# A minibinder at the surface of an EspG protein

A lone tryptophan, set in a helix near a phenylalanine and a valine, marks this site on the ESAT-6 protein secretion system EspG family protein from Thermomonospora. A 72-residue minibinder was varied against it, each variant being made from the current lead and compared with it. All structures and binding effects described here came from calculation rather than experiment.

Target sequence: MAVGQVRKIAHRTLDGTLITLAGPLDLARPYSSVLRLSFVRRLHELTAVDRAFGDDWARSVGVQRLTEEFRLQGGRLRVGESRIRDESLRDFPEHRHKTITERVLAAVWEGRRHSVCAHLYHAEPADAIRLFDALRITEHPEGIALAPRRGRGAAVAETATIAKDVPGLGLLEVAPLNRETSRRLPRWNGTRLATGELFRDTHDDGGTYFVMATPSAVVTVLPDEAEVRAAPTRLNGLTVRATG

Starting binder: MRFVAFTQEVRGVPFLVAFRASEQDVERAIEQAMAVIKERLGLPEDTRPEEVLSEEELKKLRRYVRFARRRR

The predicted pose of the binder on its target:
Amino acid sequence: MAVGQVRKIAHRTLDGTLITLAGPLDLARPYSSVLRLSFVRRLHELTAVDRAFGDDWARSVGVQRLTEEFRLQGGRLRVGESRIRDESLRDFPEHRHKTITERVLAAVWEGRRHSVCAHLYHAEPADAIRLFDALRITEHPEGIALAPRRGRGAAVAETATIAKDVPGLGLLEVAPLNRETSRRLPRWNGTRLATGELFRDTHDDGGTYFVMATPSAVVTVLPDEAEVRAAPTRLNGLTVRATG
Amino acid sequence: MRFVAFTQEVRGVPFLVAFRASEQDVERAIEQAMAVIKERLGLPEDTRPEEVLSEEELKKLRRYVRFARRRR
Repeated sequence: MAVGQVRKIAHRTLDGTLITLAGPLDLARPYSSVLRLSFVRRLHELTAVDRAFGDDWARSVGVQRLTEEFRLQGGRLRVGESRIRDESLRDFPEHRHKTITERVLAAVWEGRRHSVCAHLYHAEPADAIRLFDALRITEHPEGIALAPRRGRGAAVAETATIAKDVPGLGLLEVAPLNRETSRRLPRWNGTRLATGELFRDTHDDGGTYFVMATPSAVVTVLPDEAEVRAAPTRLNGLTVRATG
Repeated sequence: MRFVAFTQEVRGVPFLVAFRASEQDVERAIEQAMAVIKERLGLPEDTRPEEVLSEEELKKLRRYVRFARRRR
């Protein structure tokens, strides 16, 4: 049991759910939230992060500079373009000398404390503007909520999640419990904890991960190998709530 | 092309780490993540991951990469 005090933090999912975490764990590390969105029959993935990480995200998708800027919904939509070489075909003899280049547009909406990042293929800045304009953007102290505007061709495709690293526990992913996310729970009986029902499972590389169902949330934890044994005890002290 | 992203802390400084979900080679995905870290920390391009990350941090990053790819 940690000697320190119980800590508490809240994060807003990109589709508007408030996730509250409380426990004797270091909960201060940054979050991300991912929303999958259908827009004009194409699937997009938007990622919310603390404002400071927008440029990191752009660099990660191969865009070194966000060279254009537009005012949008009280923030700045910053865009930049780069070419990404895709070398995945080089493992096939007939394609080993072939480089496939994809045009990638990075679009980062920068608010007061948060950024929302997206990437678009074979797109112009106007396409990024249309994507973000199809969403009502609301910035809360704990994160950004996106809501499709009526009649703009946008719809949420999956329940949004929060992800963060929690020292002493591992990679944490949280979704609200609903019809969609409850289908992802194991069909067998788990172990009762004070904070929820715990399931233990193994991913493809043989490593252990956990799923905890609380009254309002589904929590997935990939612990470090050294933390696998302690994870159930630490999850027993972690309260996770989702509220609308 | 889809990217997988999560936040990684290095030397007490948080970084957003992202890589292409279609990347078949976990070590190439690690190189992409390290490029962001080296850029932010002002480190030479030839800096090895072991010079920046502890052995345990590197194992953690590798495990997160594998797990994130399987869930996408």

In the starting model, L16 on the binder's second strand lay against that tryptophan, target W57, and its neighbours V49 and F53. The binder's first helix met target D56, R59 and S60, while its second helix set Y64 and F67 around target L222.

## 1. L16→I

The L16→I variant was predicted to bind about as well as the starting design, which remained the lead. Isoleucine kept the second strand's contacts with target V49 and F53 but no longer reached W57. Moving the branch point toward the backbone appeared tolerable in a side chain of unchanged size.

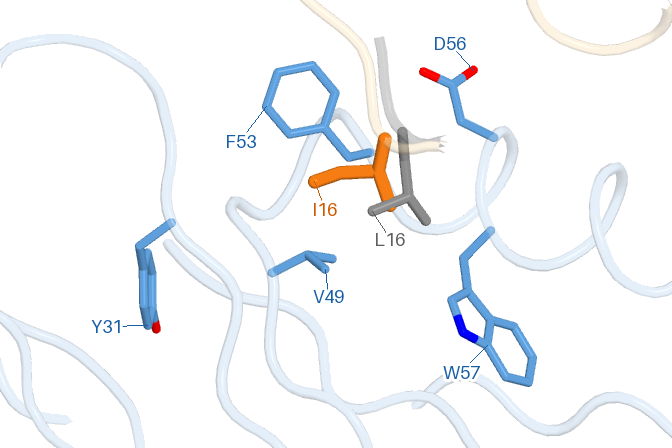
Binder change L16→I, with the old side chain gray, the new one orange, and target residues including V49, F53 and W57 blue. Only one of the repeated predictions is pictured each time, with dashes for its possible hydrogen bonds; a bond that most other predictions lack is treated as absent in the text.

## 2. F3→I/A5→V/Y64→W

Together, F3→I/A5→V/Y64→W came out level in the prediction and were not kept. Binder I3 still touched target V61 and H119, and V5 on the first strand settled against target S32 and T47. On the second helix, W64 kept contact with target L171 but lost tyrosine's hydrogen bonds to D165 and the L171 backbone. Added packing may have offset the lost polar contacts.

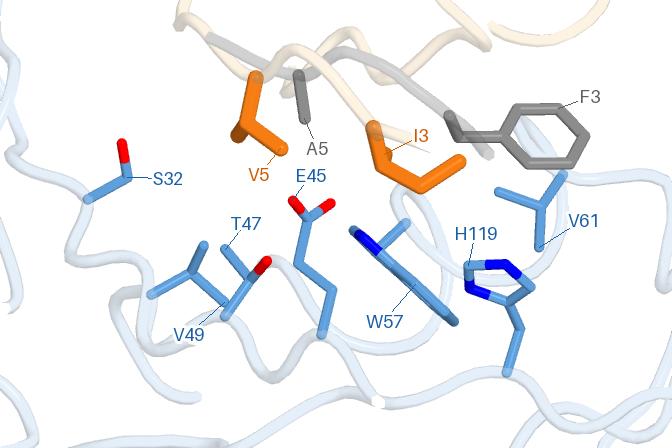
Binder changes F3→I/A5→V beside target S32, E45, T47, V61 and H119.

## 3. V36→F/K60→H/R63→K

The helix changes V36→F/K60→H/R63→K gave a far poorer predicted binder and were dropped. In the lead, V36 had rested on target D56 and S60, K60 had paired with target D165, and R63 had hydrogen-bonded to the backbone of target P223. The variant could not be placed reliably on the target. Crowding by phenylalanine or loss of the salt bridge were plausible causes, but neither was isolated.

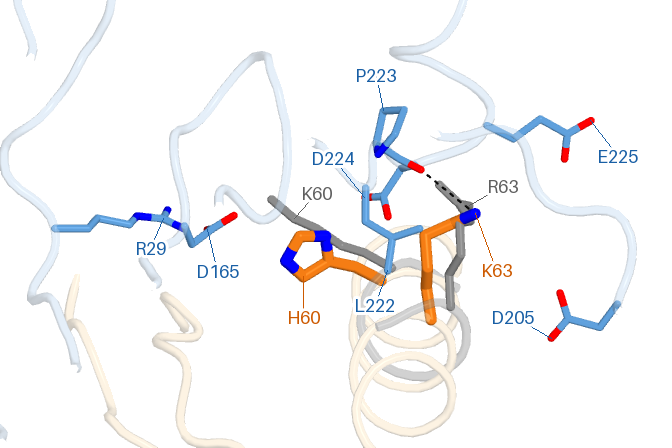
Binder changes K60→H/R63→K with target R29, D165, L222 and P223.

## 4. E39→V

With E39→V, on the first helix, the design was predicted to bind far better and became the current lead. Both glutamate and valine lay against target R59, and valine may have better suited the hydrocarbon stretch of that arginine. Elsewhere, binder F6 gained contacts with target A163, K164 and L171, while binder E9 lost its salt bridge to target R29. The benefit may therefore have come partly from a wider resettling of the interface.

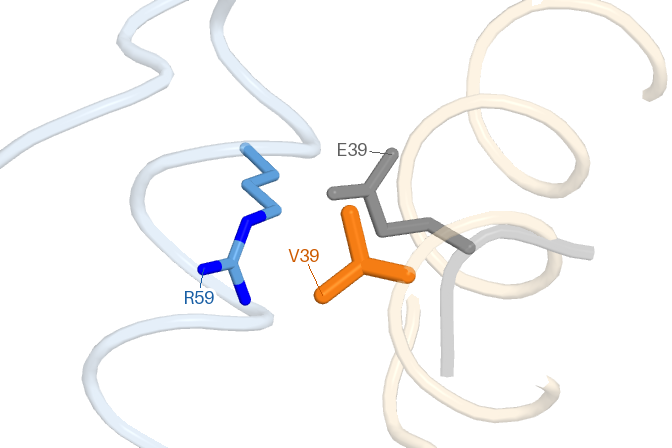
Binder change E39→V next to target R59.

## 5. A5→D/L16→V/R63→N

The A5→D/L16→V/R63→N variant came out behind in the prediction and was set aside. Binder D5 added hydrogen bonds to target T47 and W57, but V16 lost leucine's contact with W57 and its backbone hydrogen bond to target D56. Binder N63 exchanged a salt bridge with target D224 for a bond to the P223 backbone. These losses, or the cost of stripping water from aspartate, may have outweighed the new bonds.

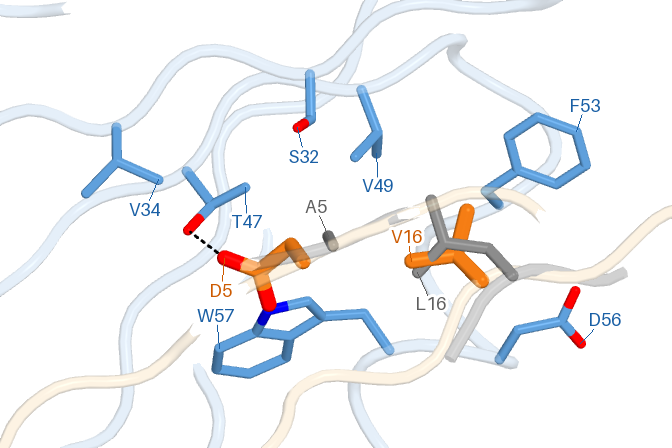
Binder changes A5→D/L16→V among target S32, T47, V49, F53 and W57.

## 6. L16→I/F67→T/R69→K

Combining L16→I/F67→T/R69→K made a much poorer predicted binder, so the lead stood. On the second helix, F67 had covered target L171, L172, E173 and L222, whereas threonine reached only H203 and L222, and the binder shifted. Binder I16 again missed target W57, and position 69 had no lasting contact before or after. Losing the aromatic ring was a likely cause, although L16→I had been neutral alone only in an earlier lead.

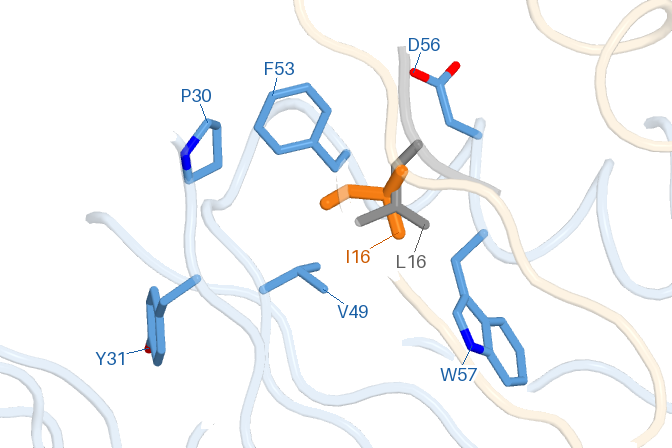
Binder change L16→I near target V49, F53, D56 and W57.

## 7. A5→S

The single change A5→S fell far behind in the prediction and was discarded. Alanine's backbone had hydrogen-bonded to target S32, whereas serine only grazed S32, T47 and A163. The binder moved, separating its F6 from target A163 and K164 and breaking the salt bridge between its R28 and target E87. One added hydroxyl apparently disturbed the seating of the first strand, perhaps because it found no good partner.

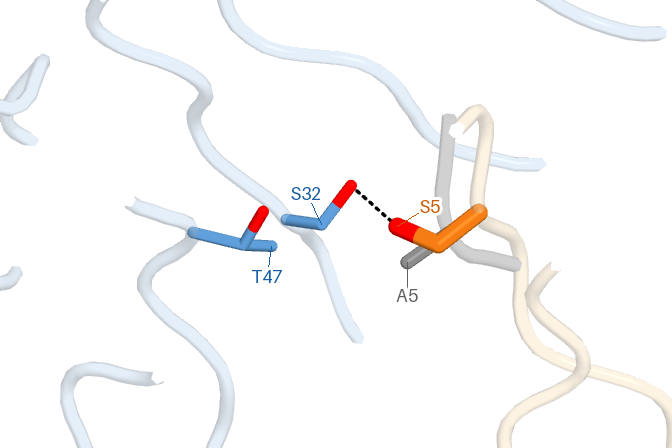
Binder change A5→S beside target S32 and T47.

## 8. V65→A

V65→A, on the second helix, produced a better predicted binder and joined E39→V in the current lead. Neither side chain touched the target consistently, so the contacts did not explain the gain. Alanine generally suits a helix better than β-branched valine does, and it may have steadied this segment.

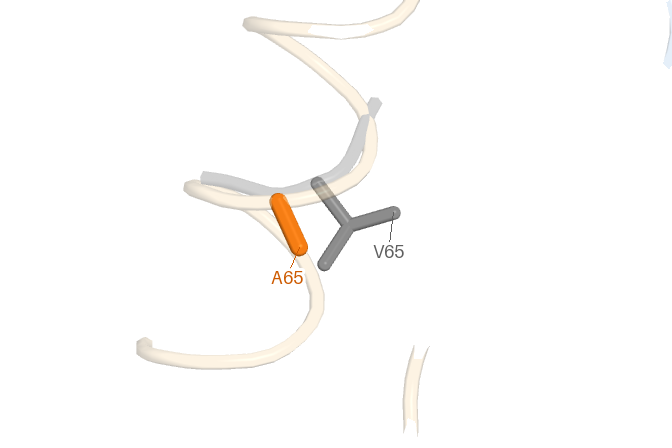
Binder change V65→A, with no target residue near enough to be drawn.

## 9. F3→P

F3→P left predicted binding essentially unchanged, and the lead was retained. In the binder's N-terminal loop, phenylalanine had touched target V61 and H119 and made a backbone hydrogen bond to E45. Proline lay against target V34 and E45 instead. As the binder repositioned, its R20 reached target V61 and its Q8 bonded to target D165, suggesting an even exchange of contacts.

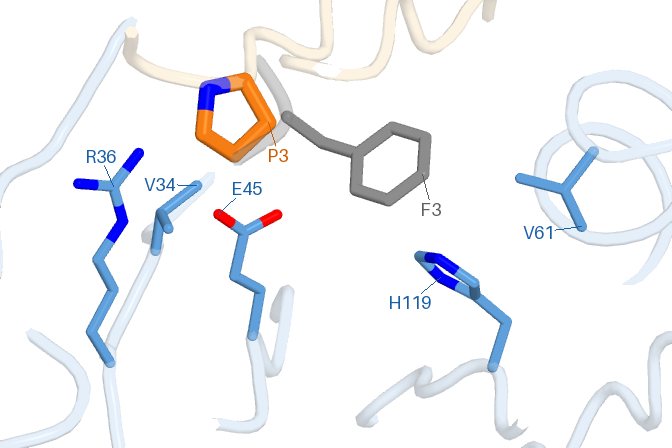
Binder change F3→P with target V34, E45, V61 and H119.

## 10. R69→N

The R69→N variant was predicted to bind worse and was not carried forward. In the current lead, this second-helix arginine formed a salt bridge with target D205. The shorter, neutral asparagine found no regular partner, and binder R63 also lost its pairing with target D224. Reach and positive charge seemed useful beside these acidic loops.

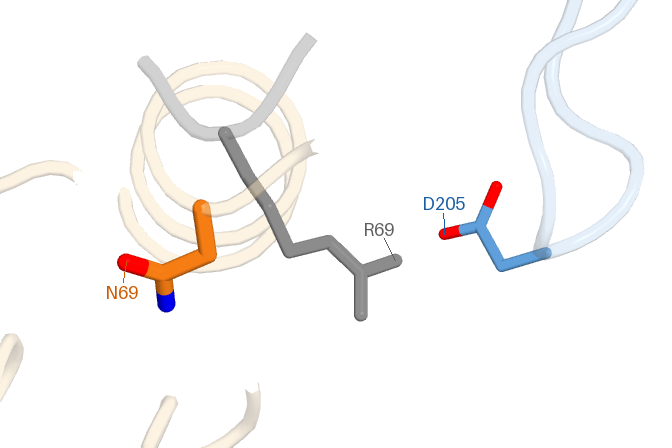
Binder change R69→N near target D205.

## 11. F3→P/Q24→F/F67→W

F3→P/Q24→F/F67→W came out ahead in the prediction, and all three changes entered the current lead. Binder W67 kept phenylalanine's contacts with target L171, E173 and L222, extended to H203, Y209 and T220, and hydrogen-bonded to E173. Binder F24 met target S88 from a loop position that had been unengaged, while P3 again lay on target V34 and E45 as the binder shifted. Since proline alone had been neutral, the gain probably involved one or both new aromatic residues.

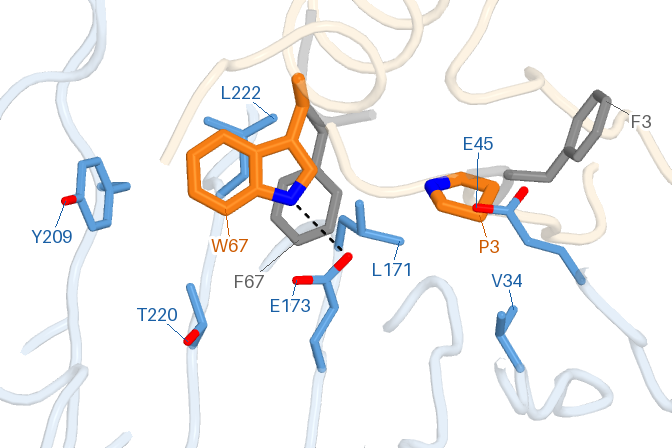
Binder changes F3→P/F67→W with target V34, E45, L171, E173, Y209 and L222.

## 12. W67→Y

W67→Y yielded a poorer predicted binder, so tryptophan stayed. Tyrosine retained only target H203 and L222 and made no hydrogen bond to E173, which also lost its salt bridge with binder R70. This single change suggested that the patch favored the broad indole ring and its NH donor over a smaller phenol.

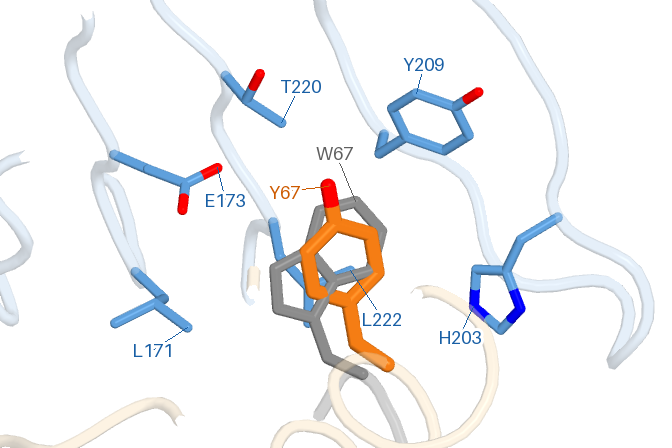
Binder change W67→Y among target L171, E173, H203, Y209, T220 and L222.

## 13. A5→E/Q8→F/L16→V

With the strand changes A5→E/Q8→F/L16→V, the design was predicted to bind much worse, and the lead was unchanged. Binder E5 hydrogen-bonded to target T47 and W57 but gave up the backbone bond to S32. Binder F8 lost glutamine's bond to target D165, and V16 held only target F53. As in variant 5, an acid at position 5 accompanied a shortened residue 16, so their effects could not be separated.

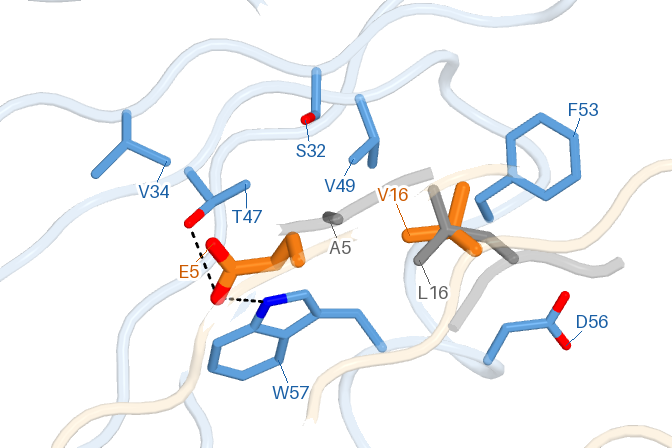
Binder changes A5→E/L16→V beside target S32, T47, F53 and W57.

## 14. R28→K

R28→K, on the first helix, made no appreciable difference to the prediction and was not adopted. Arginine had hydrogen-bonded to the backbone of target R85, whereas lysine merely brushed target E87. That bond apparently contributed little, at least when the positive charge was preserved.

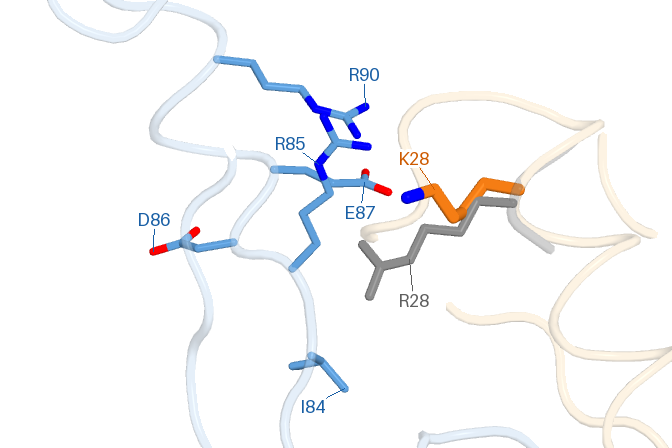
Binder change R28→K near target R85 and E87.

## 15. F15→R/K59→Y/R71→Q

The F15→R/K59→Y/R71→Q variant came out far behind in the prediction and was dropped. No dependable bound arrangement emerged. In the lead, binder K59 had formed a salt bridge with target E225, while binder F15 and R71 had scarcely met the target. Removing that bridge may have mattered, or arginine on the second strand may have disturbed the binder's own fold; the contacts could not settle which.

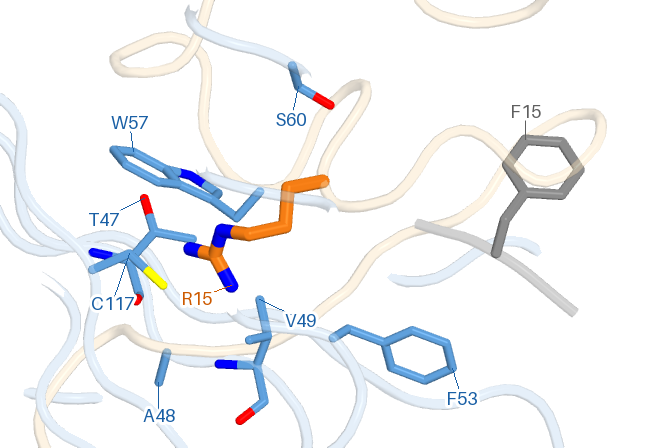
Binder change F15→R, overlaid on the lead's bound position, with target V49, F53, W57 and S60.

## What the target favored

The best design carried F3→P/Q24→F/E39→V/V65→A/F67→W. It was predicted to bind far better than the start, with a confidently modelled interface.

Final binder: MRPVAFTQEVRGVPFLVAFRASEFDVERAIEQAMAVIKVRLGLPEDTRPEEVLSEEELKKLRRYARWARRRR

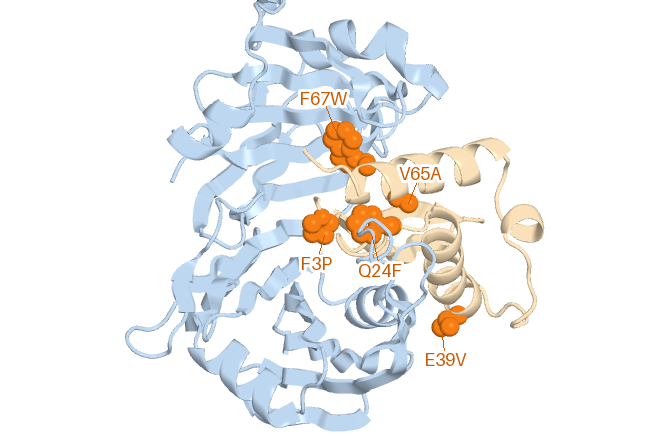
The final complex, with the target pale blue, the binder pale orange, and side chains that differ from the start as orange spheres.

The predictions favored a binder spanning two largely hydrophobic patches. At target V49, F53 and W57, leucine at binder position 16 gave the fullest contact, although isoleucine was tolerated in the starting design. Nearby, alanine suited binder position 5, with valine tolerated in one combination. At the patch around target L171, Y209 and L222, the preferred residue at binder position 67 was tryptophan, supported by binder Y64 bonding to target D165.

On the binder's helices, the predictions favored valine over glutamate at 39, facing target R59, and alanine over valine at 65. Basic side chains on the second helix complemented the target's acidic residues, and arginine did better than asparagine at 69. Binder positions 3 and 28 were more permissive.

The predictions argued against serine at binder position 5 and against shrinking the side chain at 67. Acids at 5, valine at 16, phenylalanine at 36, arginine at 15 and replacement of binder K59 or K60 also accompanied poorer predicted binding, though each was seen only alongside other changes.